The target is a putative bacterial pterin-4-alpha-carbinolamine dehydratase. Its binding site spans a strand, the loop that follows it, and two helical stretches, one leading into the C-terminus.

Target sequence: MNLAEKHCVPCRGGVPPLKGEALEQMKAQVPGWQVVDEHHLARTHTFPDFRTALDFVNRVGAIAEAEGHHPDVYLSWGKAEVRIWTHKINGLTESDFILAAKIDGLSR

The binder was a 125-residue nanobody that started from this sequence: EVQLVESGGGLVQAGGSLRLFCAASGFTVSDRAMAWLRQAPGKRREWVAYILTDGFTNYADSVRDRFTISRDNAKNTVSLQMNSLKPEDTAIYFCAAPPKGSPGDLVPYEYLAHWGQGTQVTVSS

Here is the predicted structure of the unmutated complex.
Amino acid sequence: MNLAEKHCVPCRGGVPPLKGEALEQMKAQVPGWQVVDEHHLARTHTFPDFRTALDFVNRVGAIAEAEGHHPDVYLSWGKAEVRIWTHKINGLTESDFILAAKIDGLSR
Amino acid sequence: EVQLVESGGGLVQAGGSLRLFCAASGFTVSDRAMAWLRQAPGKRREWVAYILTDGFTNYADSVRDRFTISRDNAKNTVSLQMNSLKPEDTAIYFCAAPPKGSPGDLVPYEYLAHWGQGTQVTVSS
Repeated sequence: MNLAEKHCVPCRGGVPPLKGEALEQMKAQVPGWQVVDEHHLARTHTFPDFRTALDFVNRVGAIAEAEGHHPDVYLSWGKAEVRIWTHKINGLTESDFILAAKIDGLSR
Repeated sequence: EVQLVESGGGLVQAGGSLRLFCAASGFTVSDRAMAWLRQAPGKRREWVAYILTDGFTNYADSVRDRFTISRDNAKNTVSLQMNSLKPEDTAIYFCAAPPKGSPGDLVPYEYLAHWGQGTQVTVSS
């Protein structure tokens, strides 16, 4: 099942975060993203200038709003780093990977 | 099949000019953002210039006012006019394009899907 075709769902507390093998299986579907400390996804995107980086951040924002699931974004001249995790459980859920896959969909 | 083929590279003395061409097949150059990047020996590939579908252009500071990117829809090519060349412009120059479905906007470097083989530009003092 393609992650980009799914939709993010709100996290109810008490759900264990993805770890170990389950995490690795999810990560395999978004290979451009780095998993950091089994806590968040991160990907750095590079651009020729601030205008093109800002435009990308706005597109990421539109996807996040449509899904109701929001990343941290670090914008600087020629660069945008996106970090995704589920705050309520302080870790990774399927929705984090769904959002990452939809952001990667901007390359399609 | 999408293909990009660069040409026009060569050896030129400092202060000279060259014009690079990128011939596209499998898509229409006016339908996508197009970019030139370059890689000098021992350095990372860097952005040189881009042109969006609406005709907006921008340039790296190091080449601004010396290089001009343009599009020829009749020949389905993108070109890079390089004037007042300097030894530091020595590099392999690549033409690149985003994947289909990226309307008008340039995607991050990591999402550029189509690349030419590159053409060598060497500027001697």

Every structure and binding outcome here comes from computation, not experiment. Numbering runs sequentially along each chain rather than following an antibody scheme. Each round edited the working design, meaning the best one so far, and was compared with it.

Round 1 made two CDR3 edits, G104I and Y109P. G104 had no steady target contact, while Y109 formed a backbone-to-backbone hydrogen bond with target T46. Predicted affinity decreased sharply, and the variant could not be placed reliably on the target. Proline lacks a backbone NH and may have disrupted that pairing, though isoleucine could also have strained the loop.

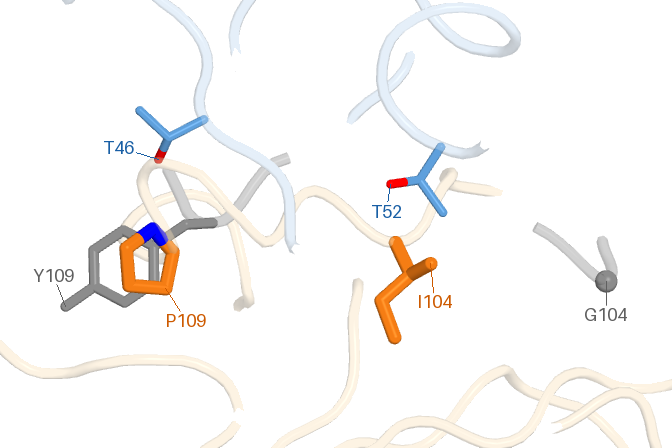
G104I and Y109P overlaid on the earlier pose near target T46 and T52, with old side chains gray, new ones orange and target residues blue. Dashes in these pictures mark polar contacts in a single prediction; some don't hold up in repeat predictions, and the text doesn't count them.

Round 2 tried Y111K in CDR3. The tyrosine lay against target R43, H45, F56, L106 and S107 and hydrogen-bonded to H45 and D104. The variant underperformed badly in silico, with no trustworthy pose. A thin, charged lysine probably could not replace a broad ring tipped with a hydroxyl.

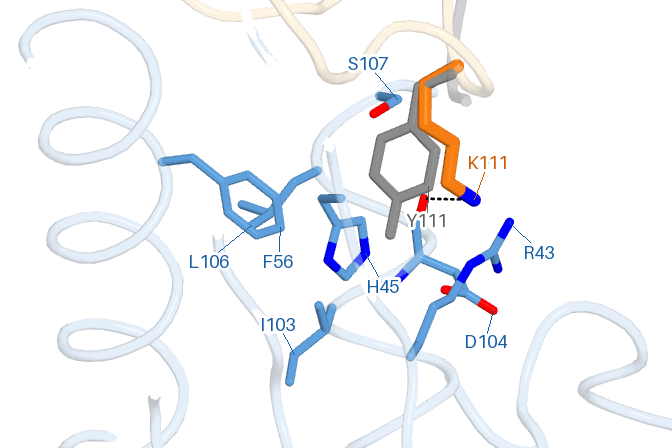
Y111K among target R43, H45, F56, D104 and L106.

In round 3, Y50K changed a CDR2 tyrosine that rested on target P48, D49 and T52 and hydrogen-bonded to D49. The edit was expected to hurt greatly, and the binding mode became uncertain. Lysine could in principle pair with the aspartate, but the tyrosine's fit seemingly mattered more than complementary charge.

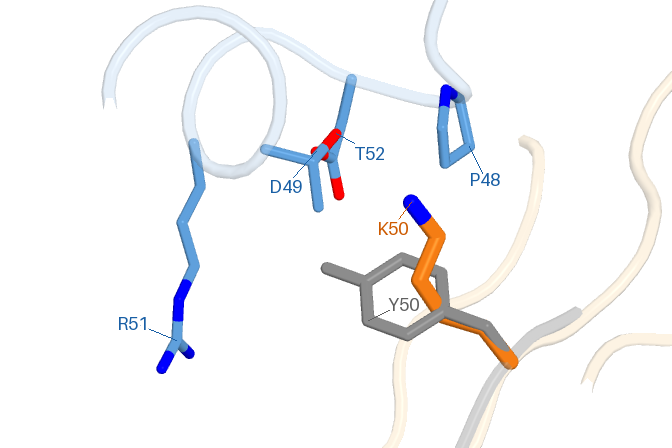
Y50K overlaid on the earlier pose beside target P48, D49 and T52.

Round 4 combined F56D in CDR2 with P108G in CDR3. Binder F56 leaned on target R51, and P108 nestled against target H45, F47 and F56. Predicted affinity decreased, and no dependable pose emerged. Both edits removed a nonpolar ring, so lost packing at either position could be responsible.

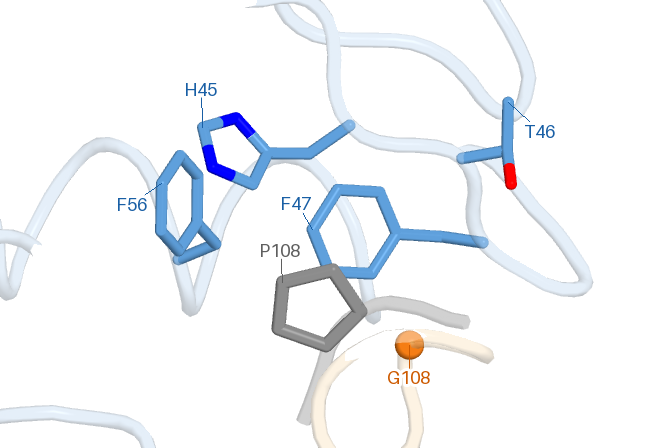
P108G next to target H45, F47 and F56.

E110K, in round 5, reversed a charge in CDR3. The glutamate touched target H45 and hydrogen-bonded to both the backbone and side chain of target T46. Predicted affinity fell steeply, leaving the new contacts unresolved. Lysine's charged tip cannot accept hydrogen bonds, and nearby target R43 may have repelled it.

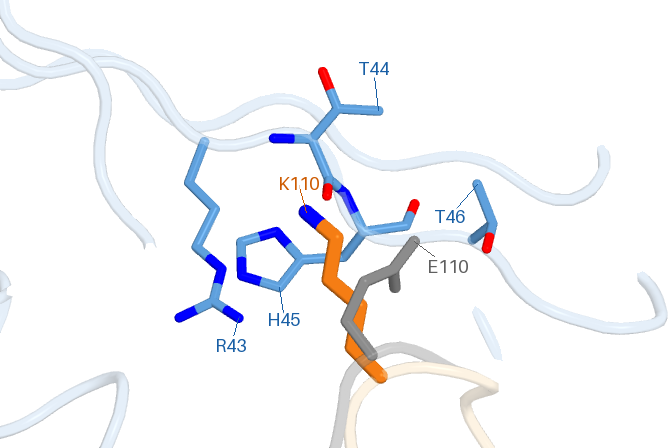
E110K overlaid on the earlier pose along target R43 to T46.

Round 6 tested Y111Q, replacing the tyrosine that reached from target H45 across to D104 and S107. It underperformed in silico and lacked a reliable pose. Glutamine can still form hydrogen bonds, which suggests that the ring's bulk and reach were important.

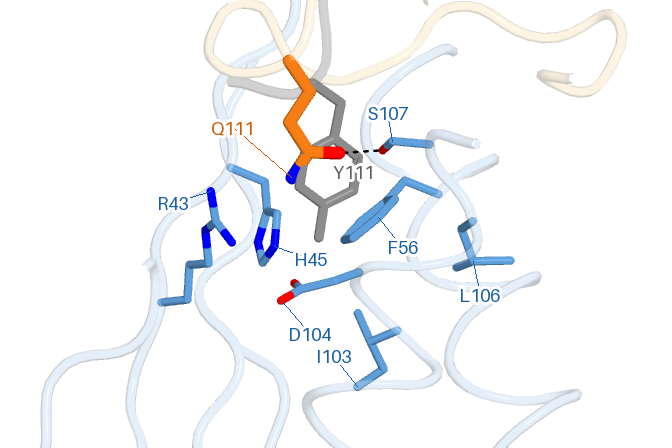
Y111Q among target H45, F56, D104 and S107.

Round 7 paired K100R with G101D, at CDR3 positions that only grazed target R108. Together they were expected to hurt, and the complex was not modelled with confidence. Such light original contacts do not explain the loss.

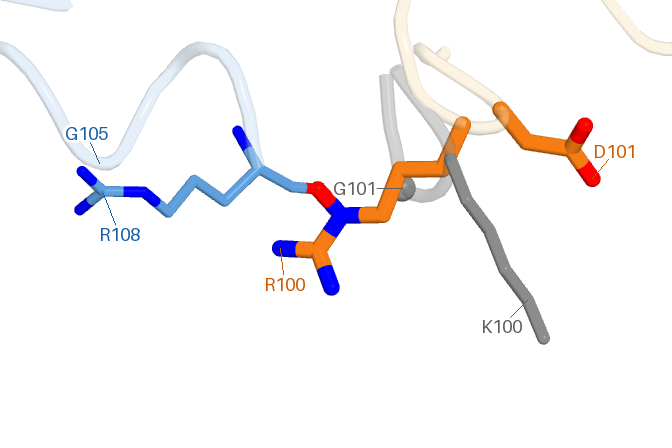
K100R and G101D near target G105 and R108.

Round 8 brought L52W in CDR2 and P99N in CDR3. L52 brushed target R51, while P99 sat against target S107. A large decrease in predicted affinity followed, with no clear pose. Tryptophan may have been too bulky, or asparagine may have altered the loop, but the two effects were not separated.

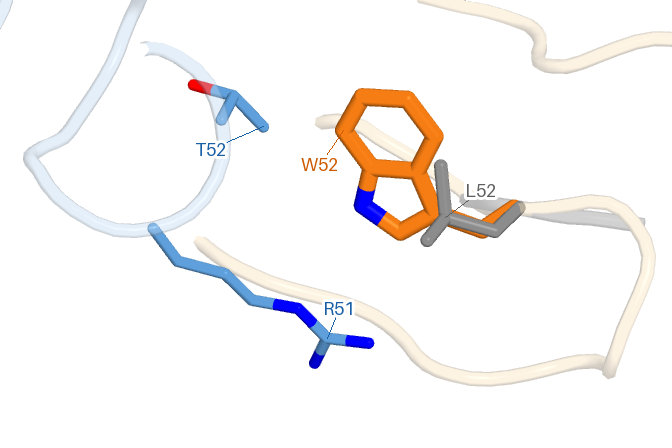
L52W overlaid on the earlier pose by target R51 and T52.

In round 9, Y50F removed the hydroxyl from the tyrosine bonded to target D49, and V107F enlarged a CDR3 residue in faint contact with target F47 and L106. The pair underperformed heavily in silico and could not be positioned confidently. A lost hydrogen bond, crowding by the new ring at 107, or both could account for this.

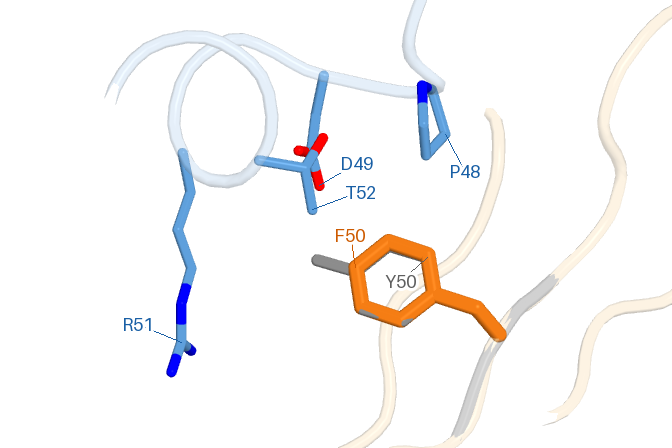
Y50F overlaid on the earlier pose beside target P48, D49 and T52.

Round 10 tried E110R on the glutamate that engaged target H45 and T46. Predicted affinity decreased greatly, again without a dependable pose. Taken with the lysine result, this suggests that a long, positive side chain is a poor match for the strand bearing target R43.

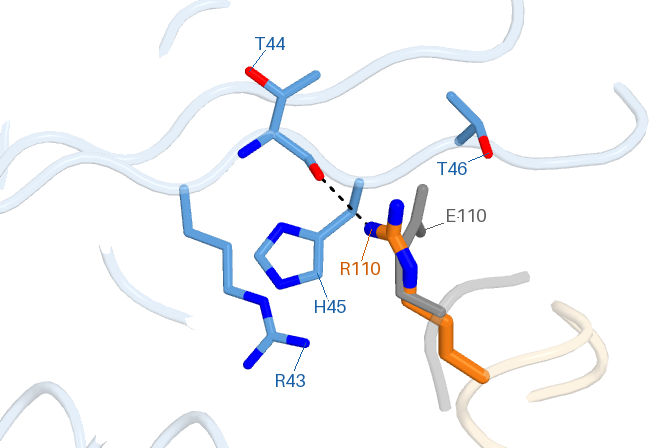
E110R alongside target R43 to T46.

Round 11 made the single edit G101P, where glycine had skimmed target R108. This was expected to hurt, and the pose was uncertain. Proline may have restricted the backbone shape or removed a useful NH. The starting sequence was still the working design.

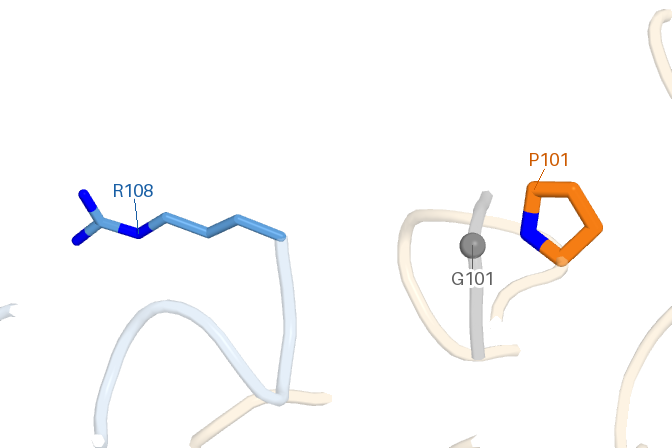
G101P near target R108.

In round 12, E110D shortened the acidic side chain that touched target H45 and hydrogen-bonded to T46. Predicted affinity increased, and the edit joined the working design. The aspartate gave up those contacts and only brushed target R43, so the contacts do not readily explain the gain. Holding a negative charge near that arginine on a shorter, less flexible side chain may have helped.

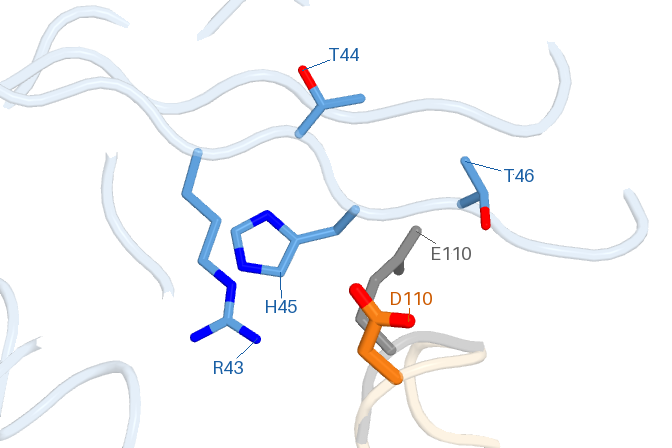
E110D alongside target R43 to T46.

Round 13 combined P99G and G101N in CDR3. In the working design, P99 lay against target S107 and R108, while G101 had no lasting contact. The variant outperformed it by a wide margin in silico, and both edits were kept.

G99 made only glancing contact with target R108, but N101 rested against that residue, paired with it backbone to backbone, and formed further hydrogen bonds to the main chain of target G105 and R108. Elsewhere, binder D54 gained a salt bridge to target R51, and D110 a hydrogen bond to target H45. Binder Y111 lost its own bond to H45 but picked up contact with target I103. Asparagine suits the exposed backbone groups at a helix end, and glycine may have let the loop reach them, though neither edit was tested alone.

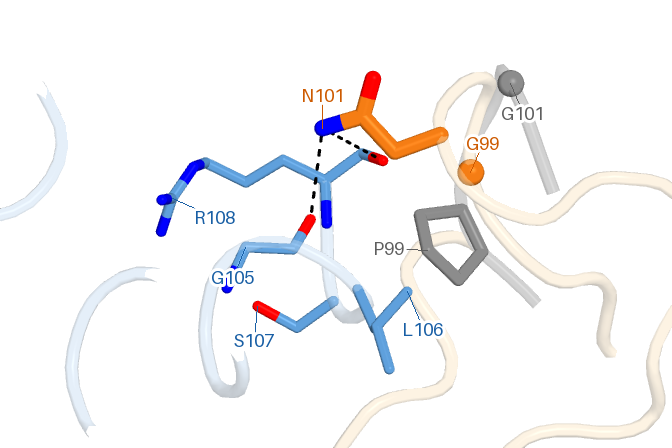
P99G and G101N beside target G105 to R108.

Round 14 tested D105F in CDR3. The aspartate formed a salt bridge with target R59 but also sat near the like charge of target D55. The edit was expected to help and was carried forward. F105 settled against target F56, R59 and L106, and binder S102 gained a hydrogen bond to the backbone of target L106. Relieving repulsion and covering a nonpolar patch probably outweighed the lost salt bridge.

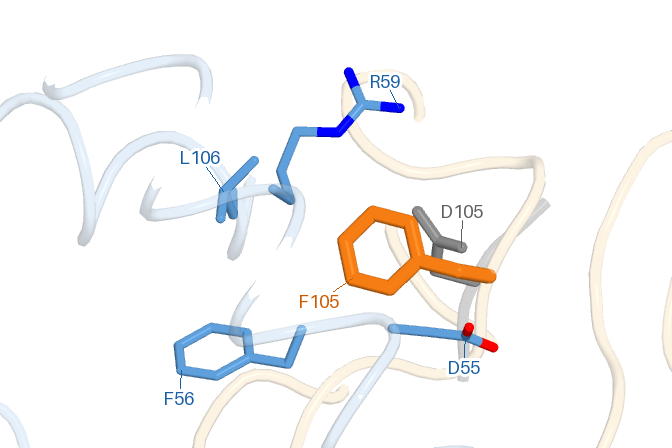
D105F among target D55, F56, R59 and L106.

Round 15 made P108S and Y109A. The proline fitted against target H45, F47 and F56, and the tyrosine's backbone bonded to target T46. Predicted affinity dropped sharply, no reliable pose remained, and the edits were discarded. Serine offers less nonpolar surface and rigidity than proline, a plausible cause. Alanine can keep a backbone bond, but losing the tyrosine ring may also have mattered.

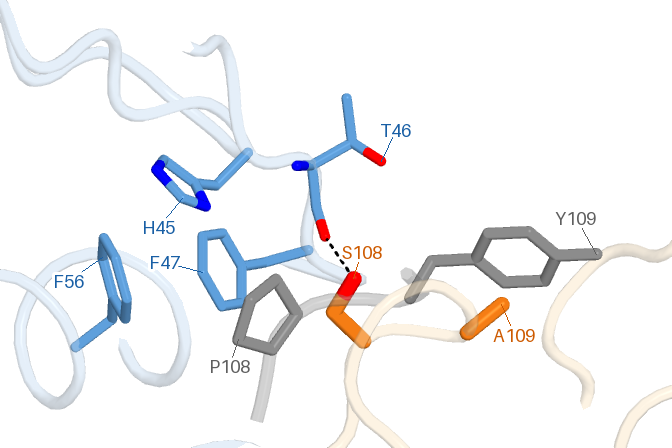
P108S and Y109A by target H45, T46, F47 and F56.

Round 16 applied Y111Q to the updated working design, where the tyrosine touched target R43, H45, F56, I103, D104, L106 and S107 and hydrogen-bonded to D104. The variant underperformed severely in silico and was set aside. Glutamine retained only target S107, with a hydrogen bond. Binder S102 gained a bond to target R59 and V107 met target S107, but F105 lost its contacts with target F56 and L106. The tyrosine therefore seems to have supported neighboring packing as well as its own.

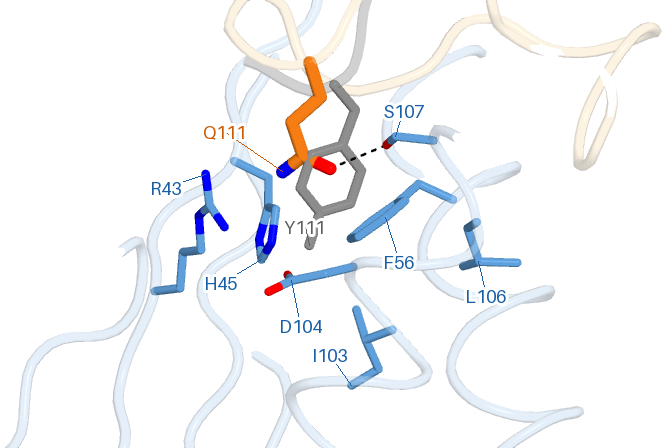
Y111Q among target R43, H45, F56, I103, D104, L106 and S107.

Round 17 joined D110N with A113G in CDR3. D110 by then had a salt bridge to target R43 and a hydrogen bond to H45, while A113 lightly touched target S107. Predicted affinity decreased markedly, and neither edit was kept. N110 merely grazed target R43 and H45, and G113 stayed in faint contact with S107. Losing the charge is a likely cause, although glycine may also have loosened the loop.

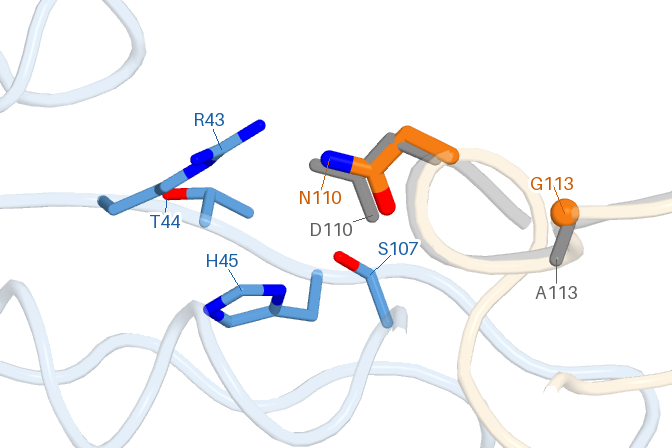
D110N and A113G near target R43, H45 and S107.

The best design overall came from round 14 and carried P99G, G101N, D105F and E110D. It far outperformed the start in silico, with a confidently modelled interface.

Final sequence: EVQLVESGGGLVQAGGSLRLFCAASGFTVSDRAMAWLRQAPGKRREWVAYILTDGFTNYADSVRDRFTISRDNAKNTVSLQMNSLKPEDTAIYFCAAPGKNSPGFLVPYDYLAHWGQGTQVTVSS

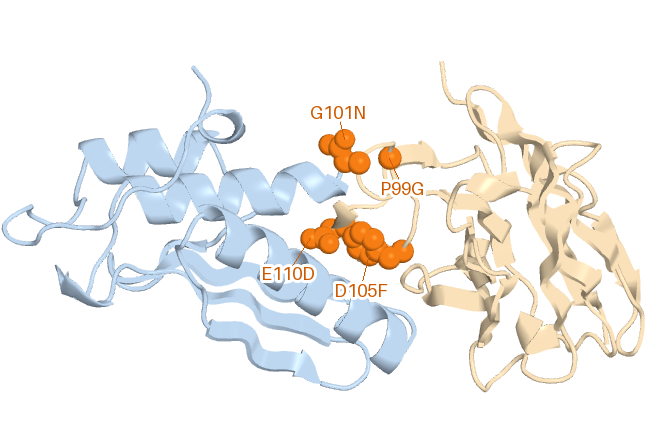
The final complex, with the target pale blue, the binder pale orange and side chains that differ from the start as orange spheres.

Against this target, the predictions favor a CDR3 that covers the surface around target H45, F56 and L106 with rings: tyrosine at binder position 111, phenylalanine at 105 and probably proline at 108, which was only changed in pairs. Along the target's strand, they favor a short acidic side chain at 110 near target R43, and a backbone at 109 free to bond with target T46. At the target's C-terminus, they favor glycine at binder 99 together with asparagine at 101, which bonds to the exposed backbone. Binder Y50 holds the loop around target D49, supported in the model by W47 and N58, neither of which was varied.

The predictions disfavor positive charge at binder positions 50, 110 and 111, glutamine in place of Y111, and proline at 101 or, less certainly, 109. They also caution against choosing a residue for charge pairing alone: at binder 105, where the target offers both charges beside a nonpolar patch, an aromatic ring did better in silico than a salt bridge.